Tuning an antibody against dihydroneopterin triphosphate 2'-epimerase

The target is dihydroneopterin triphosphate 2'-epimerase, an enzyme of pterin metabolism in Gammaproteobacteria, and the binder is an antibody Fv. The structures and outcomes below are model predictions, plausible but untested by experiment.

Target sequence: MSQPDAIIRIKNLRLRTFIGIKEEEIANRQDVVVNVAIHYPADKARDSEDINDALNYRTITKRIISHLENGRFSLLEKLTQDVLNIACEHHWVTYAEVEIDKLHALRYADSVSMTMSWRR

Starting Fv: VH: EVQLQESGPSLVKPSQTLSLTCSVTGDSVTNGEWSWIRKFPGNKLEYMGYIFAFGSTYYHPSLKSRISITRDTSKNQYYLQLNSVTTEDTATYYCARSFLDYWGQGTSVTVSS VL: DIVLTQSPATLSVTPGDSVSLSCRASQSVGRLLHWYQQKSHESPRLLIKYVSTLESGIPSRFSGSGSGTDFTLSINSVETEDFGMYFCQQSDSELSTFGGGTKLEIK

Predicted complex (target, then binder):
């Protein structure tokens, strides 16, 4: 009997990046919070207990960190799409969802967030 | 509806470069995975390679020295370039979207002197 | 490279027959095995992904089974439009590979 996909979650990854079009946003890094869910068939990894059969979430996380820390973004749509592309790149991924919170975007709210998803 | 359409020459001489274009409508080549596949005489399929979002490319090991896949996001097109062709490169060439759920109609390419 | 071996190479049947097409992988591909149909003068068409998930619009007479290295595409009661080539594809490796195909032809 086939198993449903496993879900890897990268929870509340806090990073600093340039996001926005205002002068102060172009000049100064802001805090963002990244949440990623990645679905893949984990049957092989479960049965073999071989790390080479498992999706490498460390590599995915490192790529997200590097991309945001070395990047500059005008729109939350672009930032979120870029992280989604990183999450989906591995050929085992069947579905991914990314949510990114811009923490200091609104005076009376905790954040404004953007969620995007992709299915293979 | 996603549509892909191959275009390019139907005849190429040995040692020359084969250049093909895939025009995409209904989706953006900026994101995701965009592939080239060919079918040889005798119905054998070969996955030649693909280009992914940030311009990363993945190629069949036997083709790595001669293949290039690129894209132009402003035209929503992506391209195949295969250098130093021989008669063994005679095939029908397809472009296809990630996971090969949408294919172009195919373009027949003959390599002959 | 992961080699996919399809058998038989040719299968001659009468409409109404039920058939099974085999795909064997040279190493485990887990559930990352997919099936395509290609009729004469047409592009390949995805039938089944991840062993057993039918694509939208594919008739329920098609089904898939297997895991690891041994996979089967089954057609229950072949119809005249089903004749053509059938290919398996694995996506376990970074660059996927295709099987050599099975030709389903009318007896």
């Amino acid at each position: 009997m086939s198993q449903p996909d496993a879900i890897i979650r990268i929870k509340n990854l806090r990073l600093r990046t340039f996001i926005g079009i205002k002068e102060e946003e172009i000049a100064n890094r802001q805090d963002v919070v990244v949440n990623v869910a990645i679905h893949y068939p984990a049957d092989k990894a479960r049965d073999s207990e071989d790390i080479n059969d498992a999706l490498n979430y460390r590599t995915i996380t490192k790529r997200i960190i590097s991309h945001l820390e070395n990047g500059r973004f005008s729109l939350l749509e672009k930032l979120t799409q870029d992280v989604l592309n990183i999450a989906c790149e591995h050929h085992w991924v069947t579905y991914a969802e990314v949510e990114i919170d811009k923490l200091h975007a609104l005076r009376y709210a905790d954040s404004v967030s953007m969620t995007m998803s992709w299915r293979r | 509806e996603v549509q892909l359409q191959e275009s390019g020459p139907s005849l190429v001489k040995p040692s020359q470069t084969l250049s093909l274009t895939c025009s995409v409508t209904g989706d953006s080549v900026t994101n995701g995975e965009w592939s080239w596949i060919r079918k040889f005489p005798g119905n054998k399929l070969e996955y030649m390679g693909y280009i992914f979002a940030f311009g990363s490319t993945y190629y069949h090991p036997s083709l790595k020295s001669r293949i290039s896949i690129t894209r132009d996001t402003s035209k929503n097109q992506y391209y195949l370039q295969l250098n130093s062709v021989t008669t063994e490169d005679t095939a029908t060439y397809y472009c296809a979207r990630s996971f090969l759920d949408y294919w172009g109609q195919g373009t027949s390419v003959t390599v002959s002197s | 490279d992961i080699v996919l071996t399809q058998s038989p190479a040719t299968l001659s049947v009468t409409p109404g027959d039920s058939v099974s097409l085999s795909c064997r992988a040279s190493q485990s591909v887990g559930r990352l095995l997919h099936w395509y149909q290609q009729k004469s003068h047409e592009s390949p068409r995805l039938l089944i992904k991840y062993v057993s998930t039918l694509e939208s619009g594919i008739p329920s007479r098609f089904s898939g089974s297997g895991s690891g290295t041994d996979f089967t595409l089954s057609i229950n009661s072949v119809e005249t439009e089903d004749f053509g080539m059938y290919f398996c594809q694995q996506s376990d490796s970074e660059l996927s590979t295709f099987g050599g195909g099975t030709k389903l032809e009318i007896k």

The site on the target includes a helical face carrying Gln81, Asn85, Ile86, Cys88 and Glu89, followed by a loop with His91 and Trp92. Nearby lie Asp5, Pro41, Asp43, Lys44 and the C-terminal Arg120. Binder residues are marked VH or VL and numbered sequentially along each chain; unmarked residues are the target's. Each round mutates the template, the best design so far.

Round 1 combines VH p.Glu33Trp (CDR-H1), VL p.Ser28Glu (CDR-L1) and VL p.Ser93Tyr (CDR-L3). VH Glu33 forms a salt bridge with Arg120, VL Ser28 a backbone hydrogen bond with Lys44, and VL Ser93 grazes His91. The mutant should bind far less avidly than the template. It cannot be placed reliably on the target, so the lost salt bridge is only a suspect.

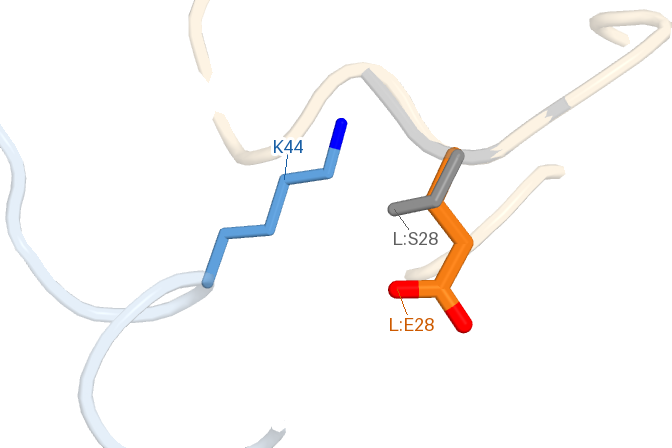
VL p.Ser28Glu near Lys44, overlaid on the template's pose, with the old side chain gray, the new one orange and target residues blue. Only one of the repeated predictions is pictured each time, with dashes for its possible hydrogen bonds; the discussion ignores those that don't recur across predictions.

Round 2 pairs VH p.Phe54Tyr (CDR-H2) with VL p.Ser28Asp. VH Phe54 rests against His67, Asp82, Asn85 and Ile86, while VL Ser28 holds Lys44. This variant is a drop, with weaker predicted binding. VL Asp28 keeps the backbone bond. VH Tyr54 hydrogen-bonds to Lys78 and Asp82 but leaves His67 and Ile86, perhaps a poor trade.

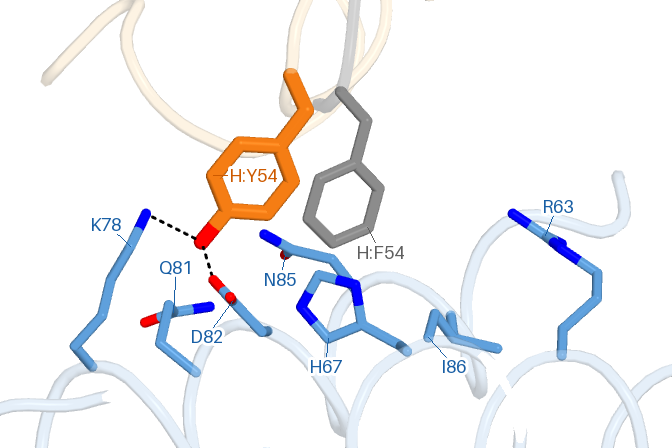
VH p.Phe54Tyr with His67, Lys78, Asp82, Asn85 and Ile86.

Round 3 tries VH p.Phe52Met (CDR-H2) and VL p.Leu32Phe (CDR-L1). VH Phe52 lies against Cys88 and Glu89, and VL Leu32 against Trp92. Adding both should make binding weaker. VL Phe32 also reaches Pro41, but VH Met52 loses Cys88, and VH Asn31 lets go of Gln81 and Asn85. A flexible methionine may brace the helix less well than a flat ring.

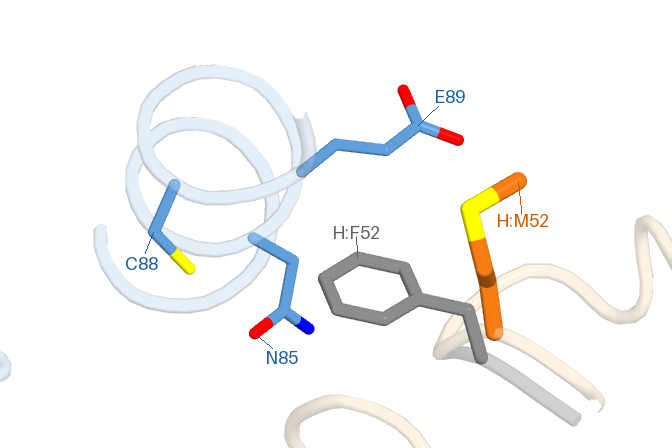
VH p.Phe52Met with Asn85, Cys88 and Glu89.

Round 4 brings VH p.Phe52His, VH p.Phe54Asn and VL p.Arg31Thr (CDR-L1). Both phenylalanines lean on the helix, and VL Arg31 forms salt bridges with Asp5 and Asp43. The mutant is expected to bind much less avidly. No dependable pose emerges, plausibly because nonpolar packing and charge pairing are removed together.

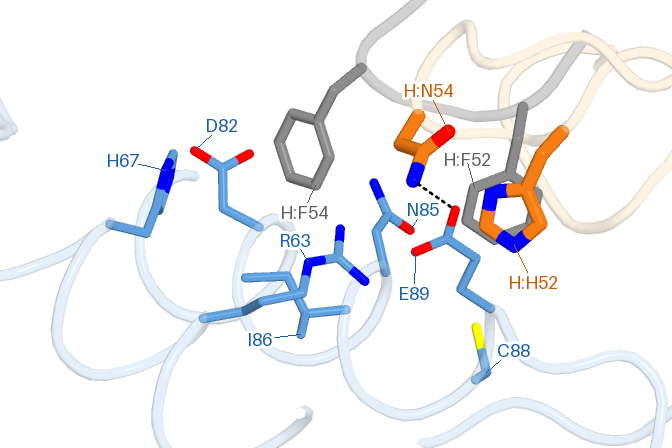
VH p.Phe54Asn and VH p.Phe52His with His67, Asn85, Ile86, Cys88 and Glu89.

Round 5 makes VH p.Asn31Phe in CDR-H1, plus VL p.Ser91Gln and VL p.Ser93Asn in CDR-L3. VH Asn31 touches Gln81 and hydrogen-bonds to Asn85; both serines skim His91. The prediction is a drop, with poorer binding. VL Gln91 bonds to the His91 backbone, but VH Phe31 keeps only Gln81, and VL Asp92 loses its side-chain bond to Trp92. The losses may outweigh the gain.

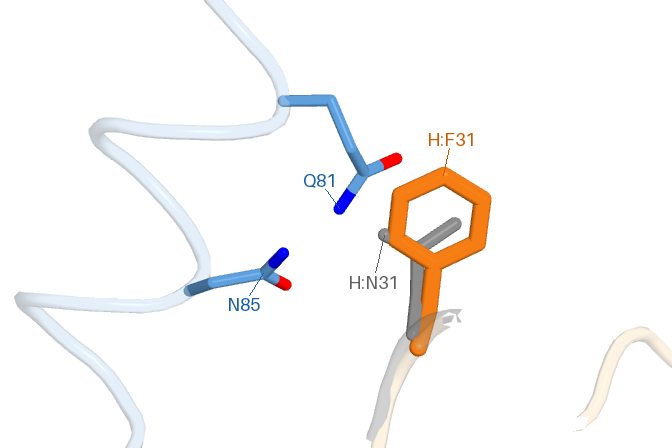
VH p.Asn31Phe with Gln81 and Asn85.

Round 6 applies VH p.Glu33Gln, VH p.Phe52Lys and VH p.Phe54Arg, replacing the partner of Arg120 and both rings on the helix. These should make binding far weaker. VH Gln33 bonds to the Glu89 backbone instead, VH Lys52 keeps only Glu89 and VH Arg54 only Ile86. Neither new cation finds a salt bridge, so little seems to repay the lost contacts.

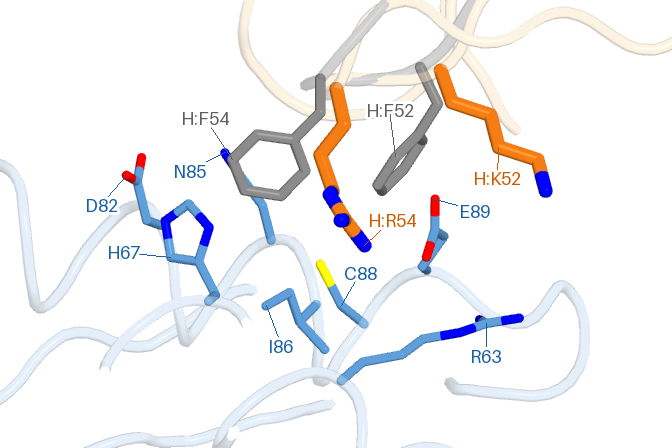
VH p.Phe54Arg and VH p.Phe52Lys with Arg63, Ile86, Cys88 and Glu89.

Round 7 joins VH p.Phe54Arg to the framework mutation VL p.Lys49Glu. VH Phe54 covers the patch around Ile86, while VL Lys49 only brushes Arg120. The mutant should bind much less avidly than the template. Its placement is uncertain, though an acid near Arg120 evidently fails to rescue a design carrying VH Arg54.

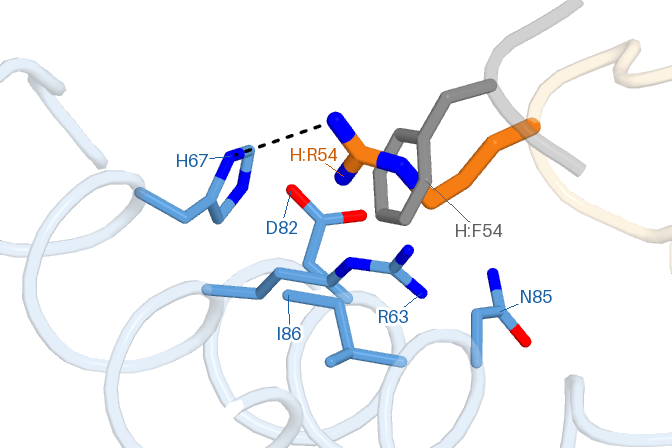
VH p.Phe54Arg with Arg63, His67, Asp82, Asn85 and Ile86.

Round 8 couples VH p.Phe52Met with VH p.Tyr58Ala, also in CDR-H2. VH Phe52 contacts Cys88 and Glu89, and VH Tyr58 hydrogen-bonds to Glu89. This is a drop, with binding modelled as worse. VH Ala58 makes no lasting contact, and VH Met52 again misses Cys88, a shared loss that may explain both methionine results.

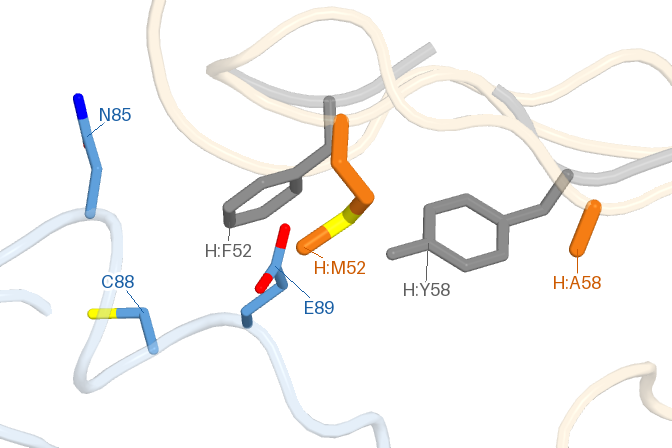
VH p.Phe52Met and VH p.Tyr58Ala with Asn85, Cys88 and Glu89.

Round 9 tests VH p.Glu33Trp with VL p.Asp92His (CDR-L3). VH Glu33 pairs with Arg120; VL Asp92 pairs with Lys44 and hydrogen-bonds to His91 and Trp92. The mutations should weaken binding. VH Trp33 spreads over Glu89, His90, His91 and Arg120, and VL His92 keeps the backbone bonds. However, both salt bridges go, as do the VH Asn31 contacts, and extra bulk seems not to compensate.

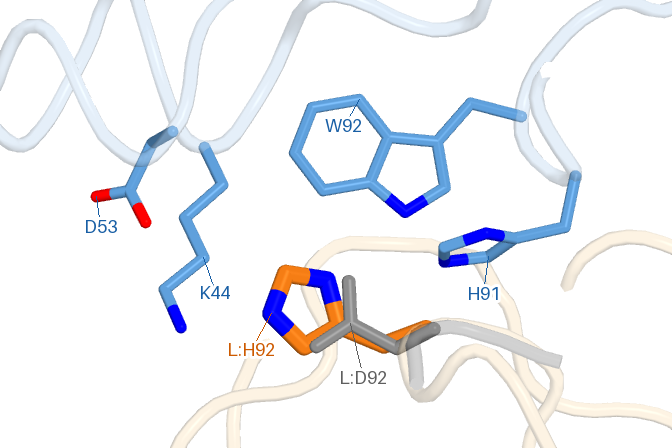
VL p.Asp92His with Lys44, His91 and Trp92.

Round 10 isolates VL p.Leu32Phe, where the leucine sits against Trp92. The mutant should bind about as well as the template, which stays unchanged. The ring adds Pro41, but VL Asp92 loses its side-chain bond to Trp92, and the effects may cancel. This points to VH Met52 as the likelier problem in round 3.

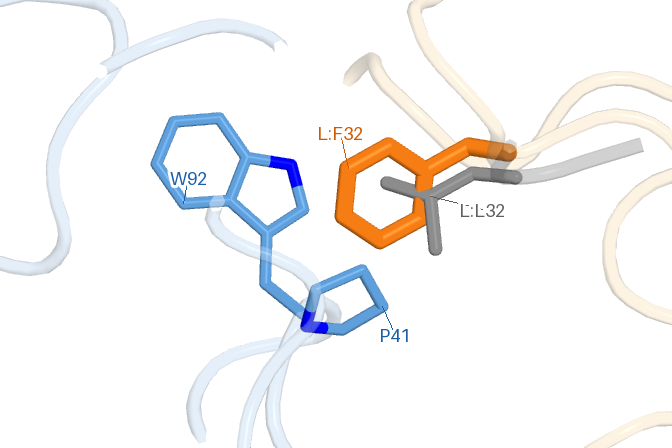
VL p.Leu32Phe with Pro41 and Trp92.

Round 11 makes VH p.Ser56Lys in CDR-H2, where the serine scarcely reaches Glu89. The variant is a keeper, predicted to bind better, and becomes the template. The long, positive lysine forms a salt bridge with Glu89, the likely source of the gain, and displaces no substantial contact.

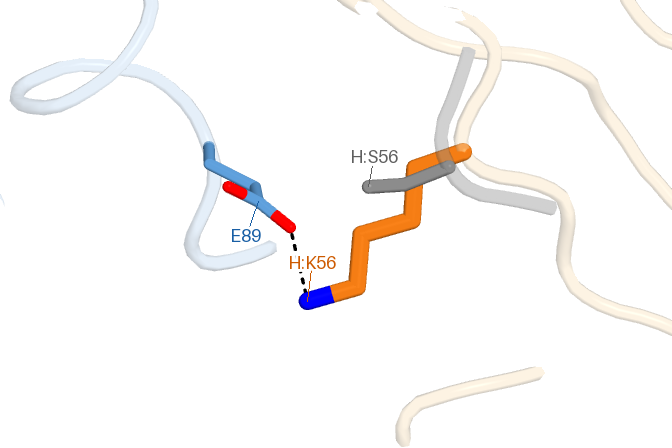
VH p.Ser56Lys with Glu89.

Round 12 introduces VH p.Phe52Ala and VH p.Phe54Leu, replacing the rings over Cys88 and Ile86. The pair should make binding far weaker. VH Ala52 retains just Glu89, VH Leu54 retains Asn85 and Ile86, and VH Asn31 loses its bond to Asn85. Shrinking both side chains probably leaves the helix poorly covered.

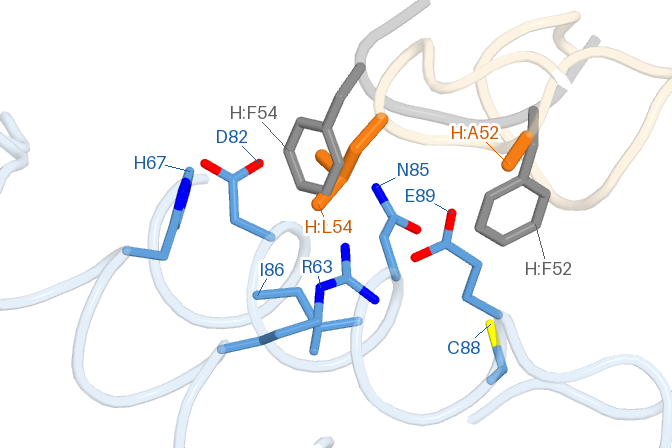
VH p.Phe54Leu and VH p.Phe52Ala with Asn85, Ile86, Cys88 and Glu89.

Round 13 combines VH p.Phe54Thr, VH p.Tyr58Ala and VL p.Leu32Phe. VH Phe54 spans His67 to Ile86, VH Tyr58 bonds to Glu89, and VL Leu32 now touches both Pro41 and Trp92. The mutant should bind more avidly, and all three mutations enter the template. VH Thr54 sits against Asn85 and hydrogen-bonds to Glu89, perhaps standing in for the lost tyrosine bond. VL Phe32 keeps the leucine's partners, while VH Asn31 loses its bond to Asn85. The credit cannot be split, but the ring at VH 54 appears dispensable here.

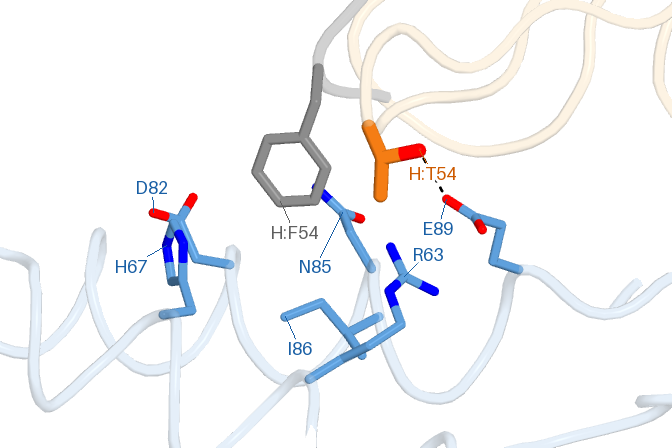
VH p.Phe54Thr with His67, Asn85, Ile86 and Glu89.

Round 14 makes VH p.Ser98Asp (CDR-H3), VL p.Arg31Met and VL p.Asp92Ala. VH Ser98 grazes Trp118 and Arg120, VL Arg31 pairs with Asp5 and Asp43, and VL Asp92 pairs with Lys44. This variant is a drop, with far worse predicted binding. It has no trustworthy pose, and removing the VL salt bridges is a plausible cause.

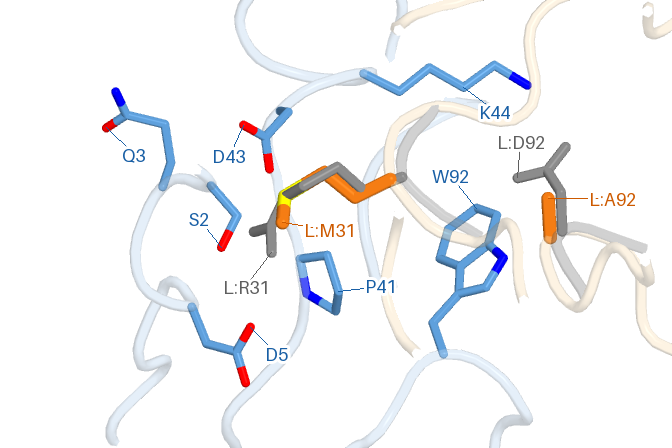
VL p.Arg31Met and VL p.Asp92Ala near Asp5, Asp43, Lys44 and Trp92, overlaid on the template's pose.

Round 15 pairs VH p.Asn31Gln with VH p.Phe99Gln (CDR-H3). By now VH Asn31 only skims Gln81, and VH Phe99 lies against Arg120. Adding both should make binding tighter, and they are carried forward. VH Gln31 lightly touches Gln81, Asn85 and Trp118, VH Gln99 stays against Arg120, and VH Thr30 gains a backbone hydrogen bond to Asn85. That bond may help, though neither mutation is tested alone.

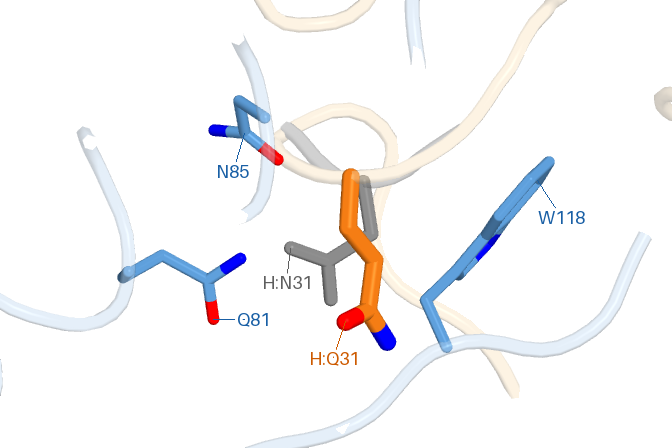
VH p.Asn31Gln with Gln81, Asn85 and Trp118.

Round 16 tries VL p.Glu94Lys in CDR-L3, where the glutamate makes a backbone hydrogen bond with His91. The mutant should bind less avidly than the template. The bond survives, VH Gln31 gains a bond to Gln81, and VH Lys56 recovers a salt bridge to Glu89 that had lapsed. The contacts do not explain the setback, though the charge reversal may matter.

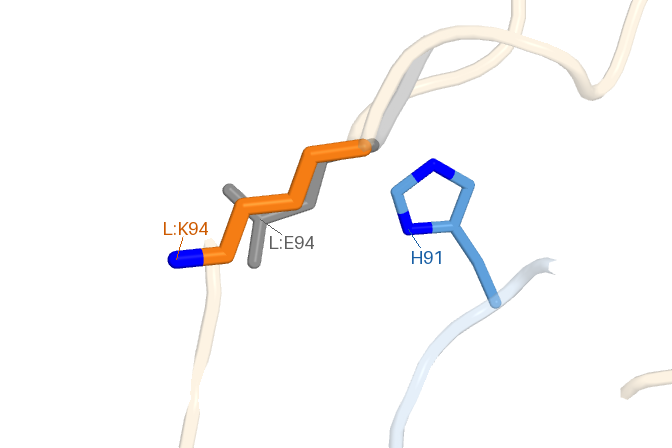
VL p.Glu94Lys with His91.

Round 17 brings VH p.Thr54Arg, VH p.Lys56His and VL p.Ser91Thr. VH Thr54 bonds to Glu89, VH Lys56 rests against it, and VL Ser91 skims His91 and Trp92. The variant is a drop, computed to bind far worse. VH His56 and VL Thr91 keep similar contacts, but VH Arg54 loses the Glu89 bond and approaches Arg63, and the VH Thr30 bond disappears. Repulsion from Arg63 would fit the poor showing of every VH Arg54 variant.

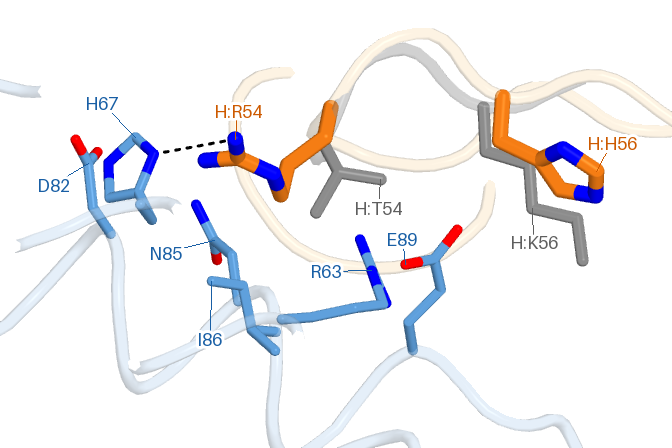
VH p.Thr54Arg and VH p.Lys56His with Arg63, Asn85, Ile86 and Glu89.

Round 18 makes VH p.Thr54Trp alone, replacing a threonine that touches Asn85 and Ile86 and bonds to Glu89. This should make binding far weaker. The indole covers His67, Asp82, Asn85 and Ile86, as the original phenylalanine does, and the VH Lys56 salt bridge returns. But the Glu89 hydrogen bond goes, along with the VH Thr30 bond to Asn85, suggesting that bulk here disturbs the close fit to the helix.

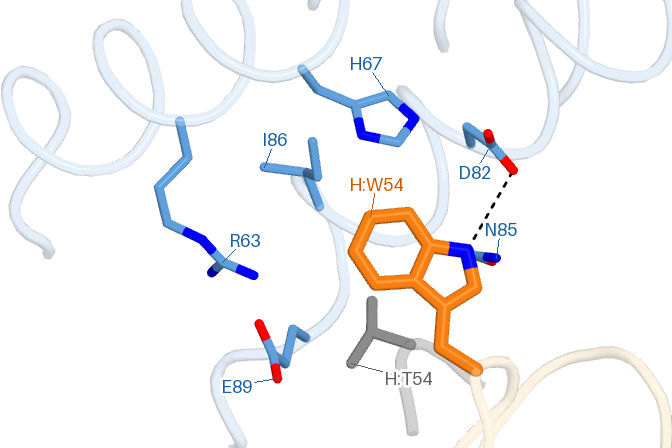
VH p.Thr54Trp with His67, Asp82, Asn85, Ile86 and Glu89.

The best design is the round 15 template, carrying VH p.Asn31Gln, p.Phe54Thr, p.Ser56Lys, p.Tyr58Ala and p.Phe99Gln, plus VL p.Leu32Phe. It is predicted to bind far better than the starting Fv, with a confidently modelled interface.

Final Fv: VH: EVQLQESGPSLVKPSQTLSLTCSVTGDSVTQGEWSWIRKFPGNKLEYMGYIFATGKTAYHPSLKSRISITRDTSKNQYYLQLNSVTTEDTATYYCARSQLDYWGQGTSVTVSS VL: DIVLTQSPATLSVTPGDSVSLSCRASQSVGRFLHWYQQKSHESPRLLIKYVSTLESGIPSRFSGSGSGTDFTLSINSVETEDFGMYFCQQSDSELSTFGGGTKLEIK

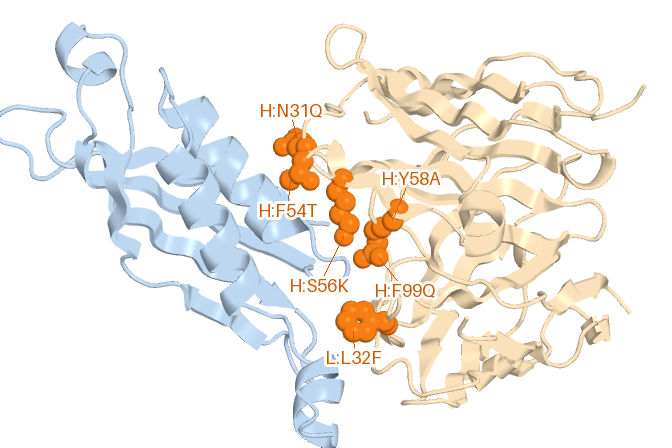
The final complex, with the target pale blue, the binder pale orange and side chains that differ from the start as orange spheres.

So what does this target want? Along the helix, the predictions favor phenylalanine at VH 52 over Cys88, a small threonine at VH 54 hydrogen-bonding to Glu89, and lysine at VH 56 beside that same acid. The lysine is the only gain shown in isolation, although its salt bridge comes and goes. Glutamines at VH 31 and 99 are favored as a pair, and tyrosine at VH 58 is unnecessary in this setting.

Elsewhere, the predictions favor keeping complementary charges: VH Glu33 for Arg120, VL Arg31 for Asp5 and Asp43, and VL Asp92 for Lys44. Every variant that replaces one of these, or VH Phe52, fares worse, though always alongside other mutations. VL 32 accepts leucine or phenylalanine against Pro41 and Trp92, and VL 94 prefers glutamate to lysine. Avoid arginine or tryptophan at VH 54, and be wary of trading a well-placed polar interaction for a larger side chain that merely touches more of the target.